Student: A tryptophan stands out among the leucines of this site on YtcD, an HTH-type transcriptional regulator from Pseudonocardiaceae.

The target is MTFLADCPTRTGLDLVSGTWTLVVMHALRDTAKRPRALREEIGGISAKSLNETLRRRERNRLVRHVKIAEAPPRVDYHLTELGRGLLLALDPLAAWVAEHESELPT

The starting 74-residue minibinder is MNKDEQNVFDLLMEILSDFYRLVVEAAKGGDQKLIDSAYAVAEQNAAIFGEQVGAPEEVRRLFNERMDELRKSL

Computed backbone of the complex, before any changes:
Amino acid sequence: MTFLADCPTRTGLDLVSGTWTLVVMHALRDTAKRPRALREEIGGISAKSLNETLRRRERNRLVRHVKIAEAPPRVDYHLTELGRGLLLALDPLAAWVAEHESELPT
Amino acid sequence: MNKDEQNVFDLLMEILSDFYRLVVEAAKGGDQKLIDSAYAVAEQNAAIFGEQVGAPEEVRRLFNERMDELRKSL
């Protein structure tokens, strides 16, 4: 999984839970991105799955969209302060999973 | 915590609970050190979140309650 190798918070937990939450939030950690850029960076995620994940995380106040005045107009997503806080709180878990990967089902 | 923070805490606890269940299942046959290590890291995650939302005592209490219930069910 070439694109997932650049995303250290992509864990067995996301795969087992059937969610893309941590991968999507990690992809937004440094800059706001439009959905196409997220799909290109993450890899292996469908447009439908990405849109569902973004919608759910916006409902949770973890991400927010911003309309950018361009031709044509575009929508970018970014982490909220609360979303950054959740991602930072999960750093020890991500490290633990990476350390114990051979002892966990994948 | 306010309503938004509580909703995110609930998501955090879903993640930590799924993680803990996974480790308990993987440690069948008695790897208690793995289980204890997983509990410690889940506790650390909750503590970091509690500090970030300015409610460390409330979050610690709620984490303990949720994990006590989870362990009884396992």

How do they meet?

Tutor: The binder's first two helices cover a largely nonpolar surface that includes that tryptophan, target Trp96. All structures here are predicted, and the outcomes are computed from them, not measured.

Student: What happens with phenylalanine in place of binder Leu22 and valine in place of Ile48?

Tutor: Predicted binding is essentially unchanged. Phe22, on the first helix, adds target Leu104 to Val16 and Pro105, while Val48, on the second, keeps target Ala89 but loses Pro92. The start remains the running best.

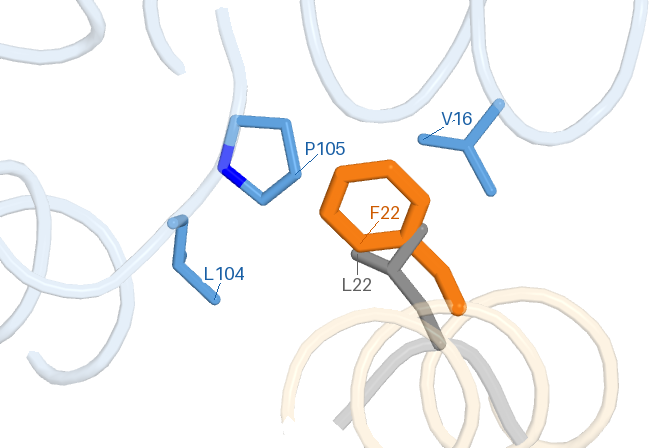
Phenylalanine (orange) in place of binder Leu22 (gray), with target Val16, Leu104 and Pro105 (blue). The close-ups each come from a single predicted structure, whose polar contacts are dashed; the text counts only contacts that most of the models share.

Student: And aspartate in place of Glu5, with proline in place of Leu11?

Tutor: Predicted binding is reduced. Position 5 loses only a glancing contact, but position 11 trades target Arg57 for Asn60 and Leu62. Proline may distort the first helix, though its effect is not isolated.

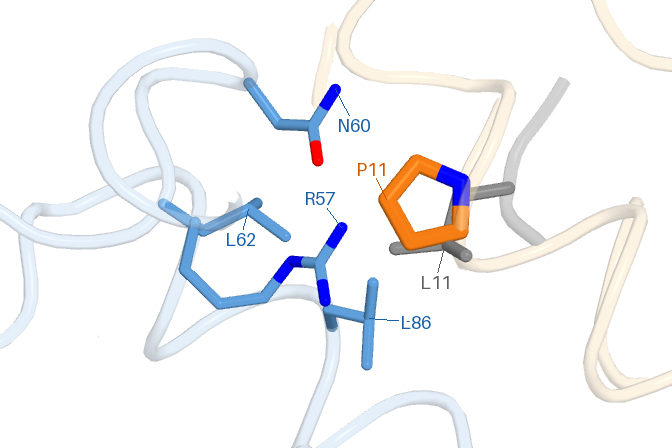
Proline in place of Leu11, with target Arg57, Asn60 and Leu62.

Student: What about methionine in place of Ala38 and isoleucine in place of Gln44?

Tutor: They leave predicted binding about the same. These second-helix positions still meet target Trp96 and Pro92 respectively, so the added nonpolar surface finds no new partner.

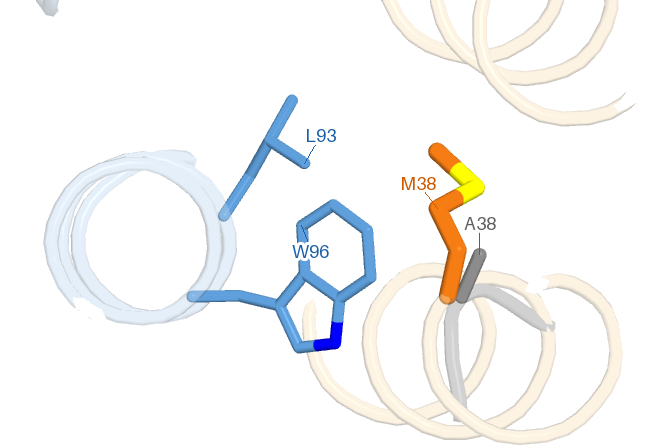
Methionine in place of Ala38, with target Leu93 and Trp96.

Student: Leucine in place of Phe19, with phenylalanine in place of Val41?

Tutor: Predicted binding is greatly reduced. Both original residues lie against target Leu93 and Trp96. Moving the aromatic bulk between helices may spoil that fit, but this design cannot be placed reliably, so its contacts are unknown.

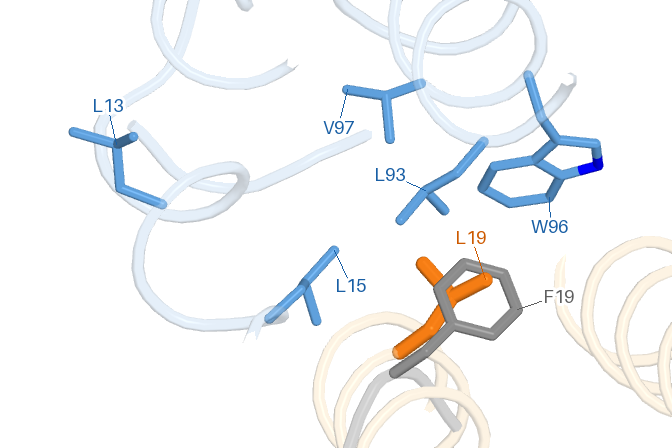
Leucine in place of Phe19, with target Leu13, Leu93, Trp96 and Val97.

Student: How does valine in place of Asn45 fare?

Tutor: It improves predicted binding. Asn45, on the second helix, touches target Ala89 and Leu93 and hydrogen-bonds to the latter's backbone. Valine gives up that bond but keeps both neighbours and adds target Leu90 and Pro92. A nonpolar side chain probably suits this patch better, since burying an amide costs its bonds to water. This becomes the running best.

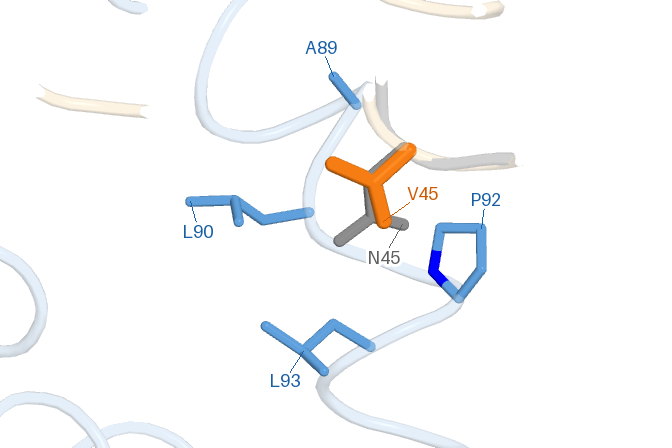
Valine in place of Asn45, with target Ala89, Leu90, Pro92 and Leu93.

Student: On that background, isoleucine in place of Phe19 and leucine in place of Ser37?

Tutor: Predicted binding is sharply reduced. Phe19 reaches target Val16, Leu93, Trp96 and Val97, whereas isoleucine only grazes Leu93. Leu37 replaces a hydrogen bond to target Trp96 with nonpolar contacts to Pro92, Leu93 and Trp96. The binder shifts, and its Asp4 loses a salt bridge to target Arg61. Either mutation could be responsible.

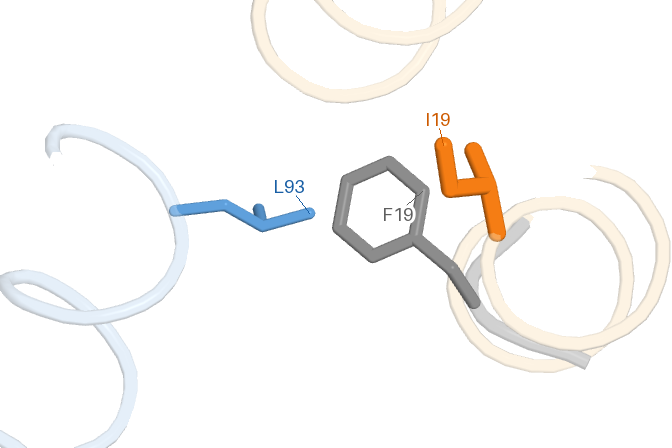
Isoleucine in place of Phe19 near target Leu93, with the old binder laid onto the new pose.

Student: Glutamate in place of Asp18, with leucine in place of Val23?

Tutor: Predicted binding holds steady. The longer Glu18 settles against target Val16 and Leu23 stays on target Trp96, but contacts with target Val97 and Pro105 shift or lapse elsewhere, perhaps offsetting any gain.

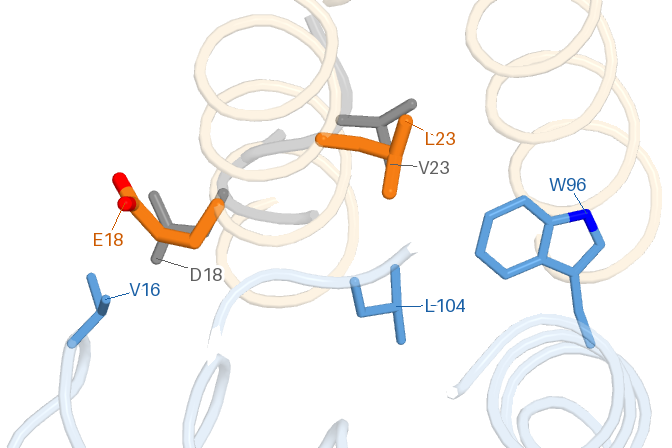
Glutamate in place of Asp18 and leucine in place of Val23, with target Val16, Trp96 and Leu104.

Student: What does glutamine in place of Leu34 do?

Tutor: It makes little difference to predicted binding. Leucine touches target Trp96, His100 and Glu103. Glutamine keeps Trp96 and hydrogen-bonds to Glu103, apparently an even trade.

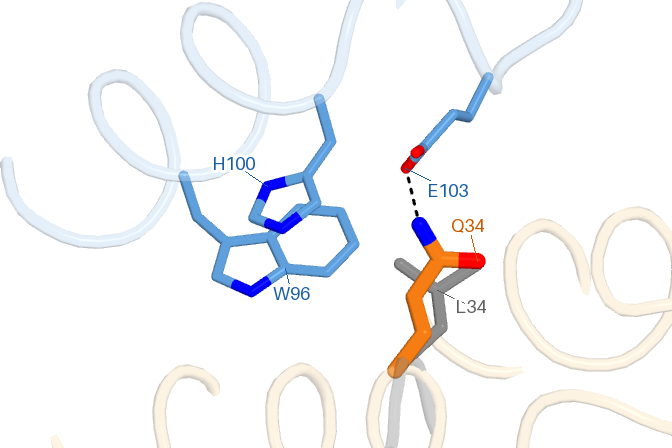
Glutamine in place of Leu34, with target Trp96, His100 and Glu103.

Student: And methionine in place of Phe19, with valine in place of Ile48?

Tutor: Predicted binding is roughly unchanged. Met19 retains only target Leu93, and Val48 only target Ala89, so the contacts do not explain the tolerance. Flexible methionine may fit where branched side chains struggle.

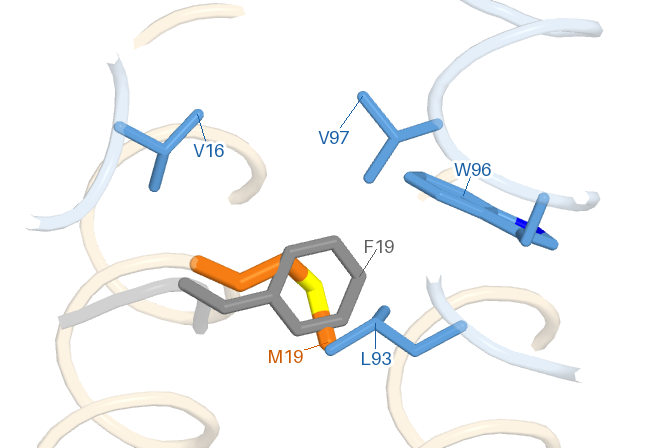
Methionine in place of Phe19, with target Val16, Leu93, Trp96 and Val97.

Student: Glutamate in place of Asp4, with arginine in place of Glu5?

Tutor: Predicted binding stays level. Glu4 preserves the salt bridge to target Arg61 and adds target Leu82, which position 5 merely brushes with either charge.

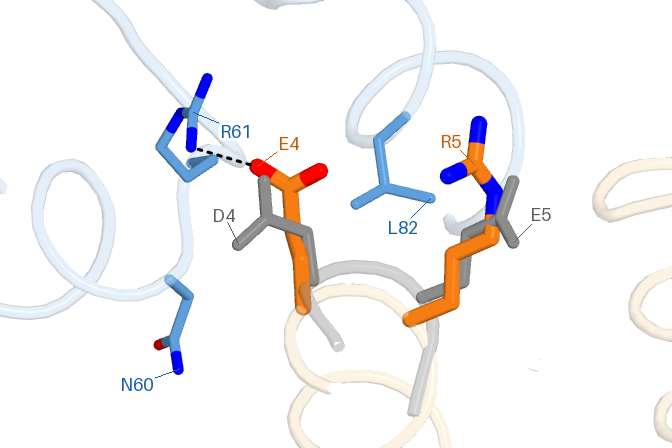
Glutamate in place of Asp4 and arginine in place of Glu5, with target Arg61 and Leu82.

Student: What about serine in place of Asn7 and alanine in place of Leu22?

Tutor: Predicted binding is improved. Ser7 hydrogen-bonds to target Asn60, which asparagine scarcely reaches. Ala22 keeps target Val16 and releases Pro105. Meanwhile binder Asp18 gains a hydrogen bond to target Ser17, and binder Leu11 and Ala26 pick up target Arg57 and Leu104 respectively. Smaller side chains may let the first helix sit closer, though neither mutation can be credited alone. Both join Val45 in the running best.

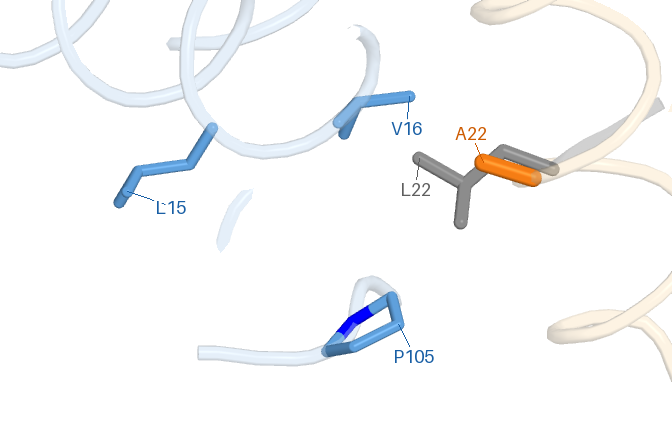
Alanine in place of Leu22, with target Leu15, Val16 and Pro105.

Student: Phenylalanine in place of Leu34, with serine in place of Ile48?

Tutor: There is no real change in predicted binding. Phe34 meets the same target residues as leucine, while Ser48 keeps target Ala89 and loses Pro92, a contact that again seems dispensable for this position.

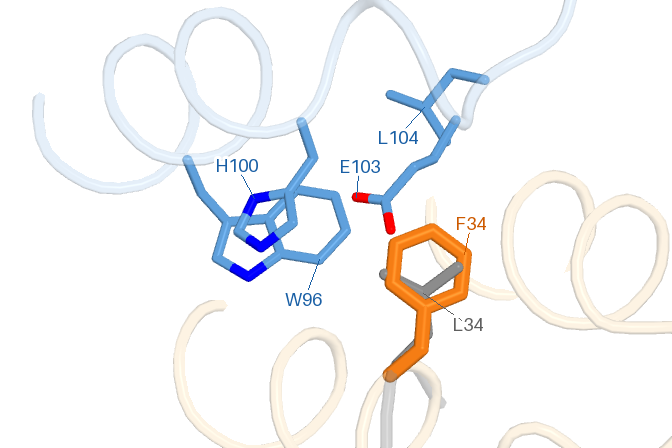
Phenylalanine in place of Leu34, with target Trp96, His100 and Glu103.

Student: And glutamate in place of Asp36?

Tutor: Predicted binding is about the same. Neither acid makes lasting contact with the target from this second-helix position.

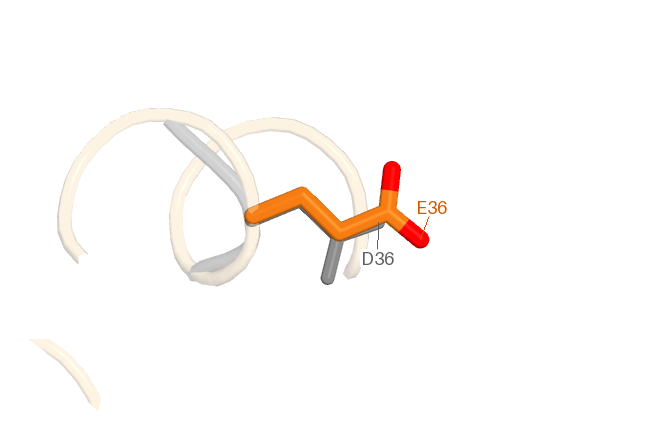
Glutamate in place of Asp36, with no target residue near enough to draw.

Student: Threonine in place of Asp31?

Tutor: This leaves predicted binding essentially unchanged. It removes a negative charge from a binder loop near target Glu103, so that repulsion probably costs little.

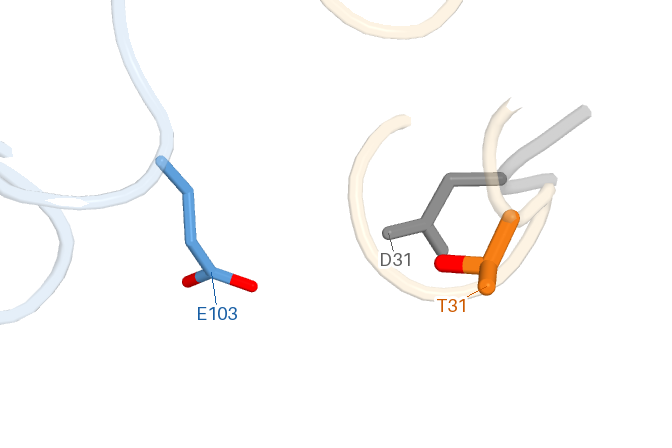
Threonine in place of Asp31, with target Glu103.

Student: How about leucine in place of Val41 and aspartate in place of Asn64?

Tutor: The pair reduces predicted binding. Leu41 still touches target Pro92, Leu93 and Trp96, but binder Val45 loses the first two, suggesting crowding. Position 64, on the third helix, has no stable target contact either way, though an indirect effect is possible.

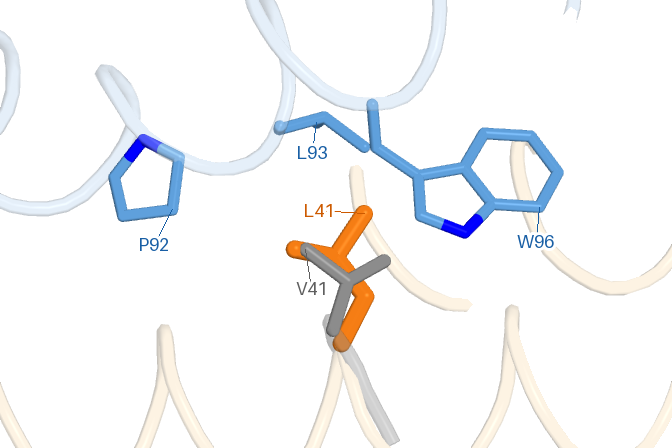
Leucine in place of Val41, with target Pro92, Leu93 and Trp96.

Student: Methionine in place of Leu16, with leucine in place of Asp18?

Tutor: Predicted binding is reduced. Position 16 only skims target Leu93 before and after. Leu18 still touches target Ser17 but cannot hydrogen-bond to it, and binder Ala22 loses target Val16. The missing bond is a plausible cause, although the mutations are not separated.

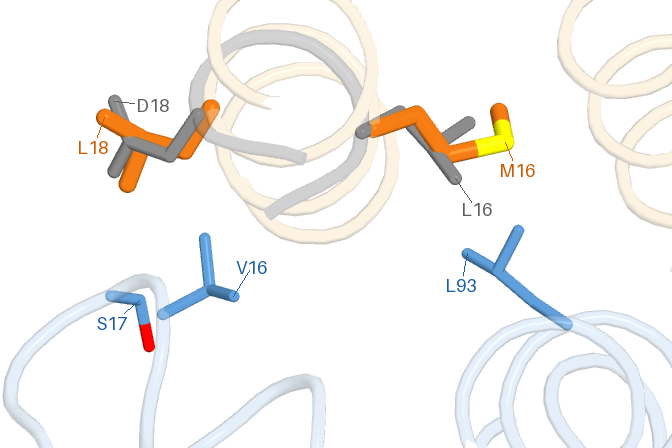
Methionine in place of Leu16 and leucine in place of Asp18, with target Val16, Ser17 and Leu93.

Student: Which design is best overall?

Tutor: The one carrying Ser7, Ala22 and Val45. Its predicted binding is improved over the start, and its interface is modelled with confidence.

Its sequence is MNKDEQSVFDLLMEILSDFYRAVVEAAKGGDQKLIDSAYAVAEQVAAIFGEQVGAPEEVRRLFNERMDELRKSL

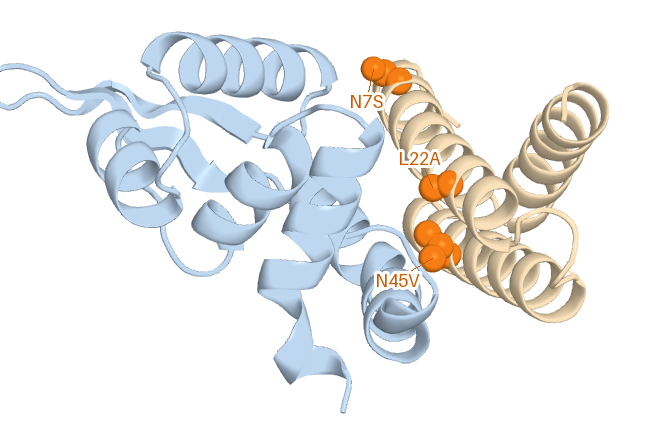
The whole complex, with the target pale blue, the binder pale orange and the mutated side chains as orange spheres.

Student: So what does this target want from a binder?

Tutor: The predictions favor a nonpolar face with polar contacts along its edge. Binder Val8, Leu12 and Ile15 cover the leucines around target Leu86 and Leu90. Binder Phe19, Val23 and Val41 gather around target Trp96, and a compact nonpolar residue at 45 fits between target Ala89 and Leu93. At the edge, the favored design has an acid at 4 for target Arg61, serine at 7 for target Asn60 and aspartate at 18 for target Ser17, together with a small residue at 22. Binder positions 31, 34, 36 and 48 tolerate change, and 19 accepts methionine.

The warnings all come from paired mutations, so they are less certain. The predictions argue against proline at 11, leucine or isoleucine at 19, extra bulk at 37 or 41, and a nonpolar residue at 18.